The target is a glutaredoxin domain-containing protein from Bacillaceae. The binder sits across two of its loops, a short stretch of strand and the beginning of a helix.

Target sequence: MSKVVVYVSEVNEPSKKVIELLNEYKITFEMKNVTVDKTYLQELQTKGIYGTPATEIDGEFILGYQKNKLKYALGLDDVSHYSSLFDGFNS

The starting design, an 87-residue helical minibinder: MKEEIIKILKELKKIYVEAKIIYIKNGADEDDIEDLTELYKSYLNQAKYYKLSNPNASPEEFIKQMEKFLEKFRKEVEEEIEFIKNQ

Folding the sequences together gives this model.
């Protein structure tokens, strides 16, 4: 299972969209609110990242609300797009 | 100093616009094109938030950091273009 961590700011519209996407697909994730705890901001800045949202999936960061990139990194696009093909082969 | 910052911002925009054309030519869907736009916006926001986080940074320090953002953006876009072409 992929480890998913989302660094967010509370009033940031792209952050809300990332969270909505993850909830829609029922992805387990840890949320790190940089508004609440500034050590999370330091974690990002150590990696050269100065903005939110930043989504870490298995150690790789995706900046902003990149819907298709997020879905691909989580394996969602392939499963949903090809589901009818797999039904015929798996059974 | 401002001229150097403007040059970097123009190069970011040039990379974005050229990549968008390549995306369209290779059949990228609207969500792929929106991802590229979000990536570009994210790098503009990184420069803005770096300045807010480092208000006392010298012009030279700010320009060096912006050059780092430019090169990271360029490399990331190059990787995305290769991904789009090979789909």
């Amino acid at each position: 299972m992929s480890k998913v961590v989302v660094y967010v700011s509370e009033v940031n519209e792209p952050s809300k969209k990332v969270i909505e996407l993850l909830n829609e697909y029922k992805i387990t994730f840890e949320m790190k609110n940089v508004t609440v705890d500034k050590t999370y901001l330091q974690e990002l800045q150590t990696k050269g990242i100065y903005g939110t949202p930043a989504t870490e999936i298995d150690g790789e960061f995706i900046l902003g609300y990149q819907k298709n990139k997020l879905k691909y990194a989580l394996g969602l696009d392939d499963v949903s797009h090809y589901s009818s093909l797999f039904d015929g082969f798996n059974s | 100093m401002k001229e150097e910052i403007i040059k970097i911002l123009k190069e970011l925009k040039k990379i974005y616009v050229e990549a968008k054309i390549i995306y369209i030519k290779n059949g990228a869907d609207e969500d792929d094109i929106e991802d590229l736009t979000e990536l570009y916006k994210s790098y503009l926001n990184q420069a803005k938030y770096y300045k807010l986080s480092n208000p006392n940074a010298s012009p030279e320090e700010f320009i060096k950091q912006m050059e780092k953002f430019l090169e990271k953006f360029r490399k990331e876009v190059e990787e995305e273009i290769e991904f789009i072409k090979n789909q």

The binder's second helix makes most of the contacts, running from target K67, N68 and K69 past L63 to the loop bearing target Y50, with the third helix alongside. All structures and outcomes here are computed, with no measured affinities behind them.

## Round 1

We begin with S to A at position 42 and Y to M at position 49, both in helix 2. Binder S42 rests on target L63 and hydrogen-bonds to the G64 backbone, while binder Y49 lies against target Y50 and G51.

Predicted affinity rises, and this becomes the running best. The alanine keeps only L63 and the methionine only target Y50, so the contacts do not explain the gain.

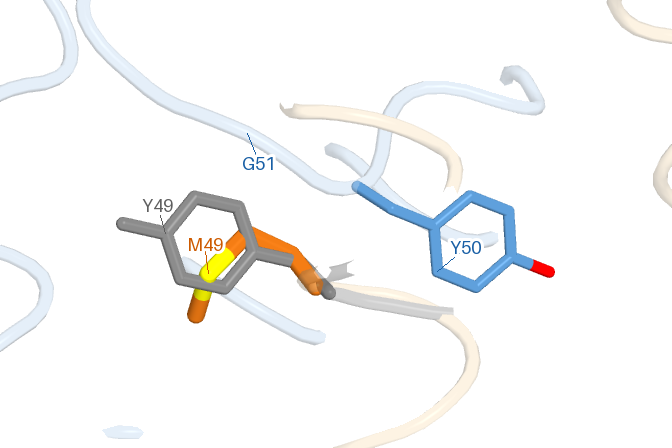
Y to M at position 49 beside target Y50 and G51, with the old side chain gray, the new one orange and target residues blue. Throughout, dashed lines are the polar contacts of just the one model drawn; some don't hold up in repeat predictions, and the text doesn't count them.

## Round 2

Next come D to E at position 32 and F to I at position 69. The aspartate hydrogen-bonds to target N68, and the phenylalanine, from helix 3, leans on target Y50.

The modelled interaction gets much weaker. Binder E32 only grazes N68, and I69 has no lasting contact. Either loss could be responsible.

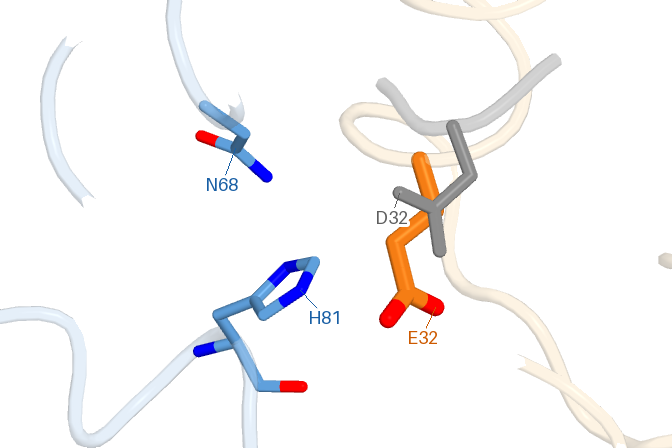
D to E at position 32, with target N68 and H81.

## Round 3

The same partners of target N68 and Y50 change again, now D to K at position 32 with F to I at position 69.

This ranks far below the running best. The hydrogen bond and ring contact disappear, as does the packing of binder E80 and F83 on target K69 and Y72. Lysine may be unwelcome near the target's own lysines.

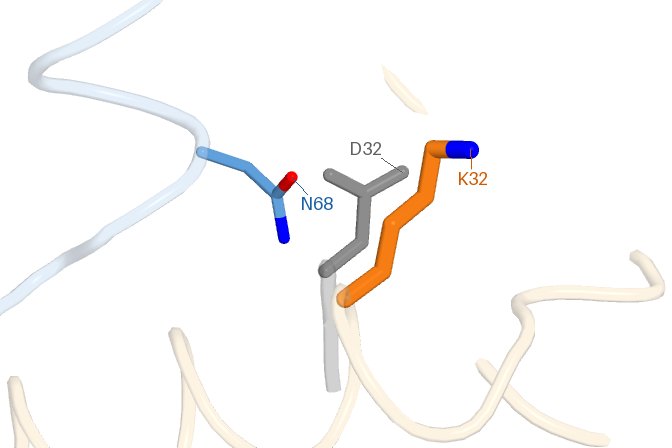
D to K at position 32, beside target N68.

## Round 4

D to Y at position 32 is paired with Y to I at position 43, replacing side chains that meet target N68 and L63.

Predicted affinity falls sharply. Binder Y32 hydrogen-bonds to target H81 instead, I43 scarcely reaches L63, and helix 3 loses its links to target G48 and K69. The new bond apparently cannot compensate.

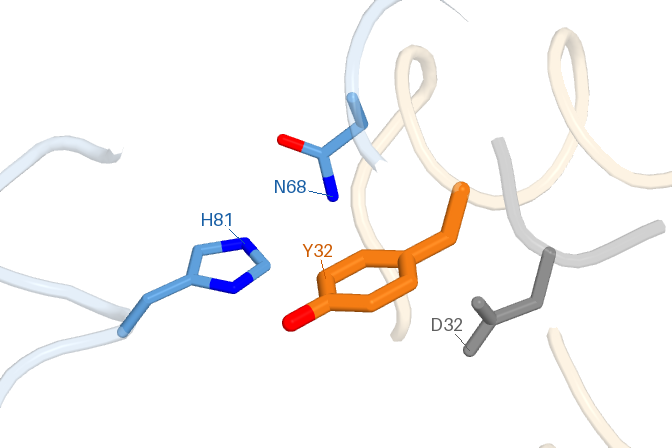
D to Y at position 32, with target N68 and H81.

## Round 5

Here we have E to D at position 38 and F to W at position 83. The original residues lie against target Y65 and Y72, respectively.

The pair is predicted to weaken binding. Binder D38 still meets Y65, but W83 merely brushes target Y72 and Y82, suggesting that the larger ring fits less well.

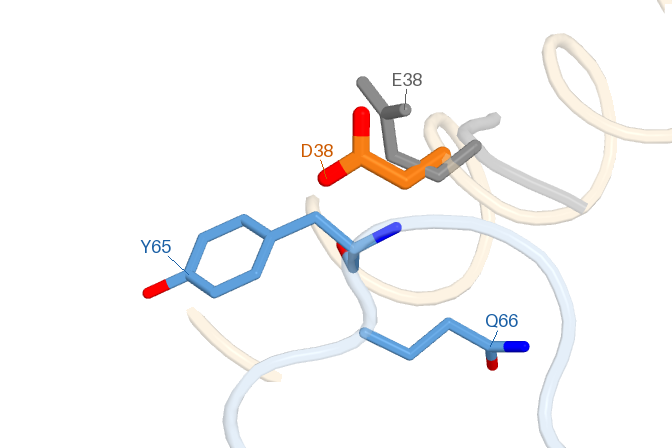
E to D at position 38, near target Y65 and Q66.

## Round 6

Three substitutions arrive together: D to T at position 32, Y to L at position 43 and F to W at position 69. The old side chains contact target N68, L63 and Y50.

The design ranks much lower. Threonine preserves the N68 bond, and tryptophan holds target Y50 while bonding to the G48 backbone. However, leucine hardly meets L63, and binder M49, K72 and E80 lose contacts, which may outweigh new packing elsewhere on target Y50.

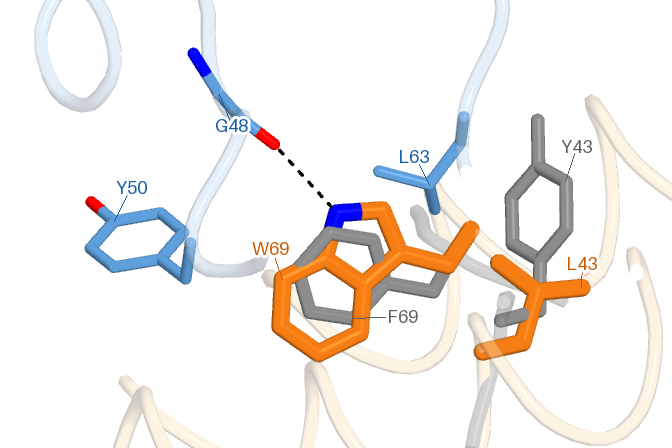
F to W at position 69 and Y to L at position 43, with target G48, Y50 and L63 and the old binder overlaid on the new pose.

## Round 7

This round combines D to R at position 32, the partner of target N68, with A to V at position 42, which sits on target L63.

The modelled interaction weakens. Valine stays on L63, but arginine only skims N68, and binder E80 stops packing against target K69. The missing hydrogen bond is a plausible cause.

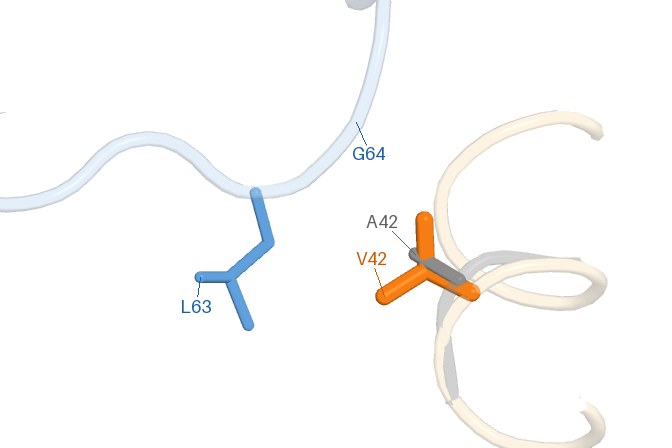
A to V at position 42, with target L63 and G64.

## Round 8

Helix 2 takes D to Y at position 31, N to M at position 45 and Y to M at position 50. In the running best, D31 lightly touches target K67 and N68, N45 grazes target G51 and T52, and binder Y50 lies against target Y50.

Predicted affinity drops steeply. Binder Y31 only brushes N68, M45 makes no stable contact, and M50 retains the tyrosine. These modest changes explain little, though removing a negative charge near K67 may matter.

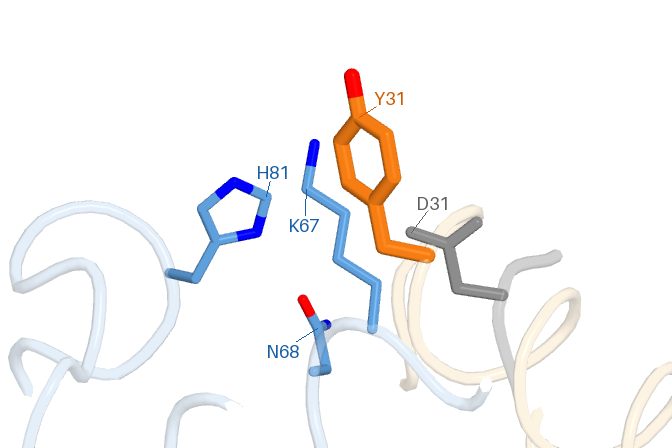
D to Y at position 31, with target K67, N68 and H81.

## Round 9

L to V at position 39 and Y to K at position 50 replace residues packed against target Q66 and Y50.

Binding is predicted to weaken greatly. Both contacts persist, and the lysine adds a hydrogen bond to target Y50, though binder K72 loses its bond to the target G48 backbone. Perhaps the new side chains bury less nonpolar surface.

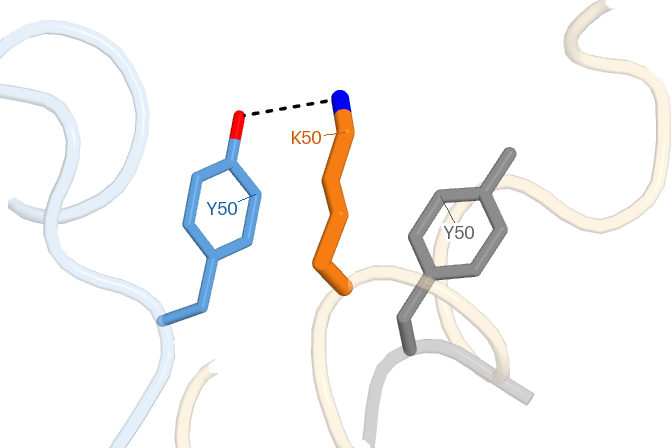
Y to K at position 50, beside target Y50.

## Round 10

A to L at position 42 and F to L at position 69 alter the contacts with target L63 and Y50.

The result ranks far lower, and its placement is too uncertain to read contacts from. Crowding at position 42 and loss of the ring at 69 are only guesses.

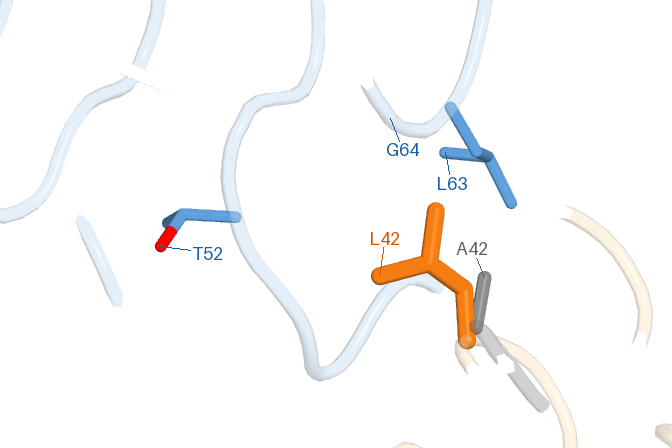
A to L at position 42, with target T52, L63 and G64.

## Round 11

Now E to R at position 38 accompanies F to V at position 69, where the old residues touch target Y65 and Y50.

The modelled interaction becomes far weaker. Arginine still rests on Y65, whereas valine seems too short to reach the target. The charge reversal could also contribute.

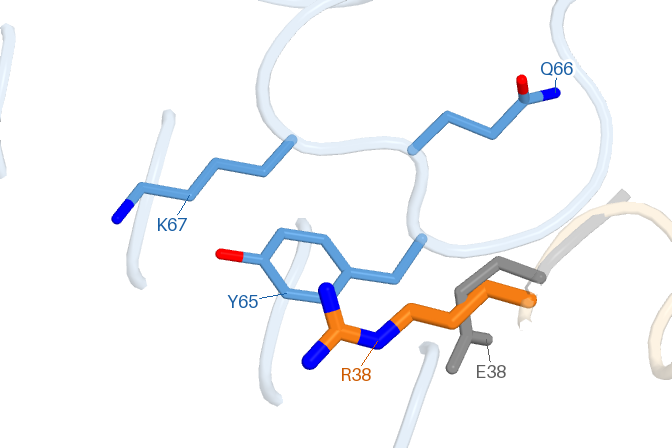
E to R at position 38, near target Y65, Q66 and K67.

## Round 12

The substitutions are D to N at position 31 and D to E at position 32. The first aspartate grazes target K67 and N68, and the second hydrogen-bonds to N68.

Predicted affinity falls. Both replacements make only glancing contact with N68, and binder E80 loses its packing on target K69. Charge and reach probably matter here, even between similar residues.

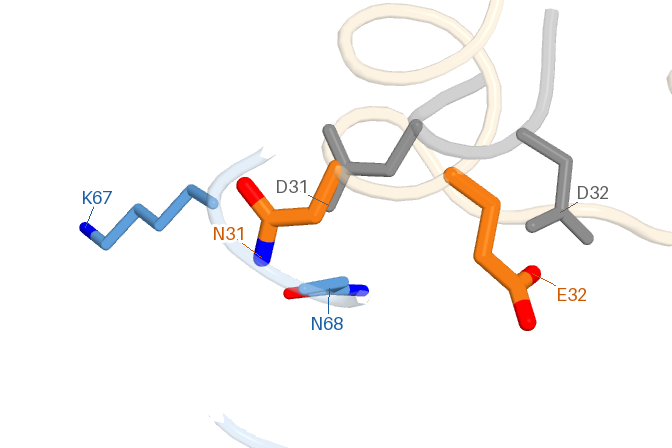
D to N at position 31 and D to E at position 32, with target K67 and N68.

## Round 13

M to G at position 49 comes with F to Y at position 62. The methionine lies on target Y50, while the phenylalanine, in helix 3, has no regular target contact.

This ranks higher and becomes the running best. Binder G49 scarcely meets the tyrosine, and Y62 stays off the target. The contacts offer no explanation, but a large side chain at 49 appears dispensable.

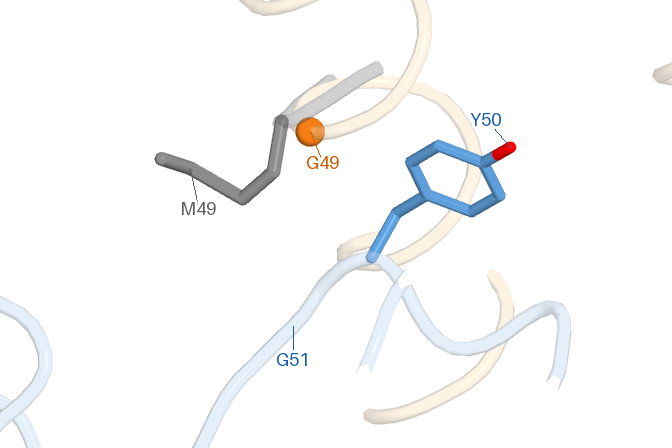
M to G at position 49, beside target Y50 and G51.

## Round 14

That design receives I to P at position 21 in helix 1, Y to F at position 50, and P to N at position 59 in helix 3. Only the tyrosine steadily contacts the target, at its Y50.

The set is predicted to strengthen binding and is carried forward. Binder F50 keeps the ring contact, so the hydroxyl seems unnecessary. The other two remain off the interface and might act through helix shape.

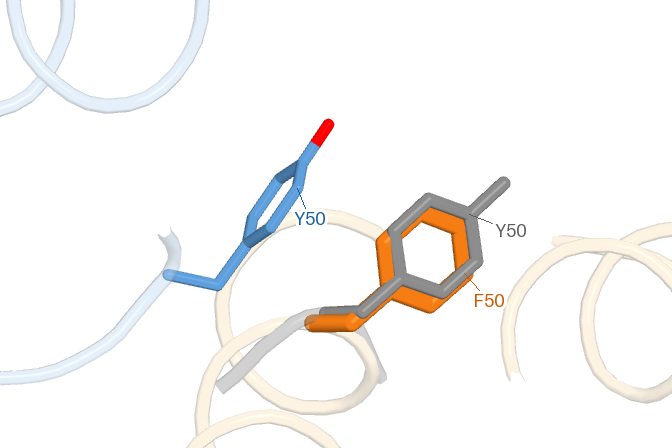
Y to F at position 50, against target Y50.

## Round 15

We try D to E at position 35 and Q to S at position 87. The aspartate packs against target Q66 and N68 and hydrogen-bonds to the backbone of K67, N68 and K69. The terminal glutamine has no steady partner.

Predicted affinity falls a long way. Glutamate loses the K67 bond, serine just brushes target H81 and S84, and binder D29 releases target N68. The salt bridge to target K69 passes from binder E80 to E76. Aspartate probably has the better length to cap this target helix, accepting bonds from its exposed backbone amides.

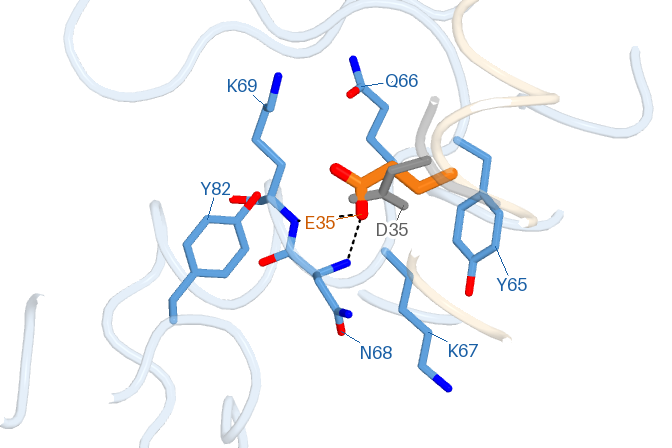
D to E at position 35, with target Y65 through K69 and Y82.

## Round 16

L to Q at position 39 joins F to L at position 50 and F to I at position 69. The original leucine meets target Q66, and both rings meet target Y50.

The design ranks lower. Binder Q39 and L50 keep their partners, but I69 hardly reaches the tyrosine and E80 loses its salt bridge to target K69. Reduced aromatic packing is a likely contributor.

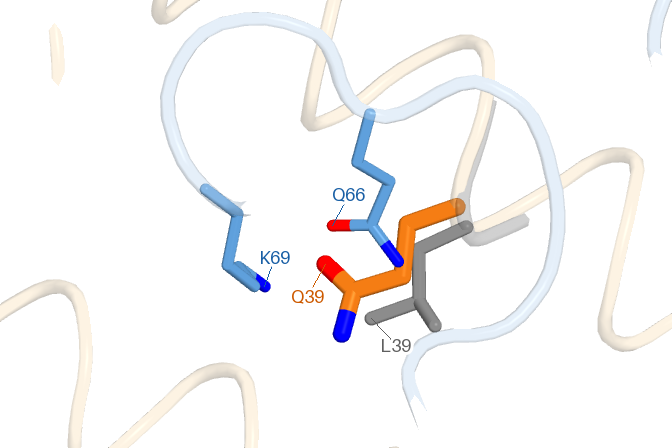
L to Q at position 39, with target Q66 and K69.

## Round 17

L to T at position 39 and F to H at position 83 replace residues resting on target Q66 and Y72.

The modelled interaction weakens markedly. Threonine hydrogen-bonds to Q66, histidine stays on Y72, and binder E76 takes over from E80 in bridging to target K69. Polar groups may be poor replacements for nonpolar packing here.

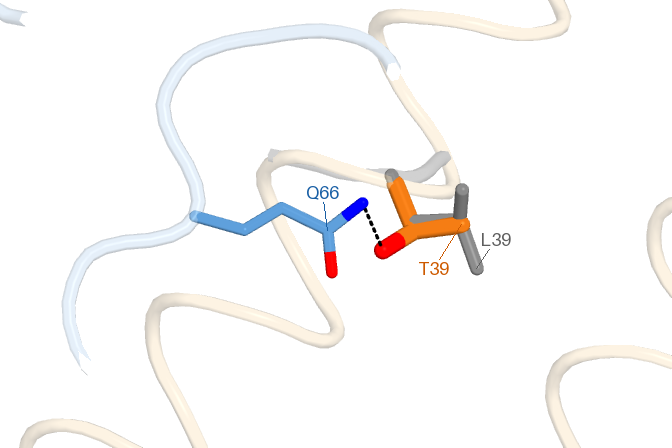
L to T at position 39, beside target Q66.

## What the target wants

The round 14 design is the best overall and ranks far above the start, with a confidently predicted interface. It carries P21, A42, G49, F50, N59 and Y62.

Final sequence: MKEEIIKILKELKKIYVEAKPIYIKNGADEDDIEDLTELYKAYLNQAKGFKLSNPNASNEEYIKQMEKFLEKFRKEVEEEIEFIKNQ

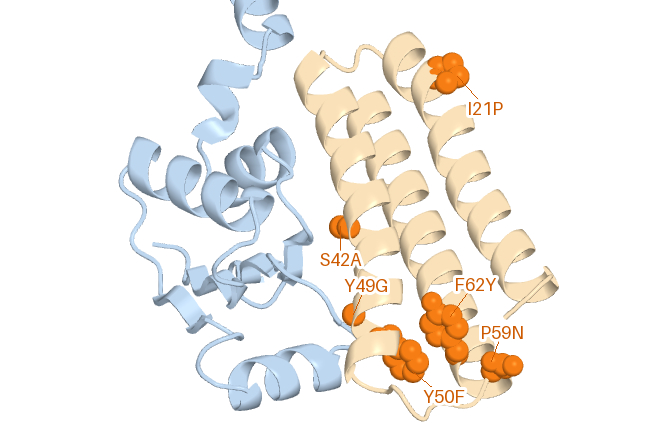
The final complex, with the target pale blue, the binder pale orange and side chains that differ from the start as orange spheres.

Substitutions always came in groups, so preferences at single positions are inferences. The predictions favor short acidic side chains at the start of the target helix: binder D35 on its backbone, D29 and D32 on N68, and D31 at K67, with binder E80 pairing with target K69. In the middle they favor binder E38 on target Y65, nonpolar L39 on Q66, and small A42 with aromatic Y43 on L63. At the ends, they favor binder F50 and F69 against target Y50, Q46 bonding to that loop's backbone, and F83 on target Y72. Binder position 49 can do without a side chain.

The predictions argue against lengthening binder D35, enlarging A42, or replacing D32, L39, F69 or F83. Every design that does so ranks lower, even when it gains a new hydrogen bond.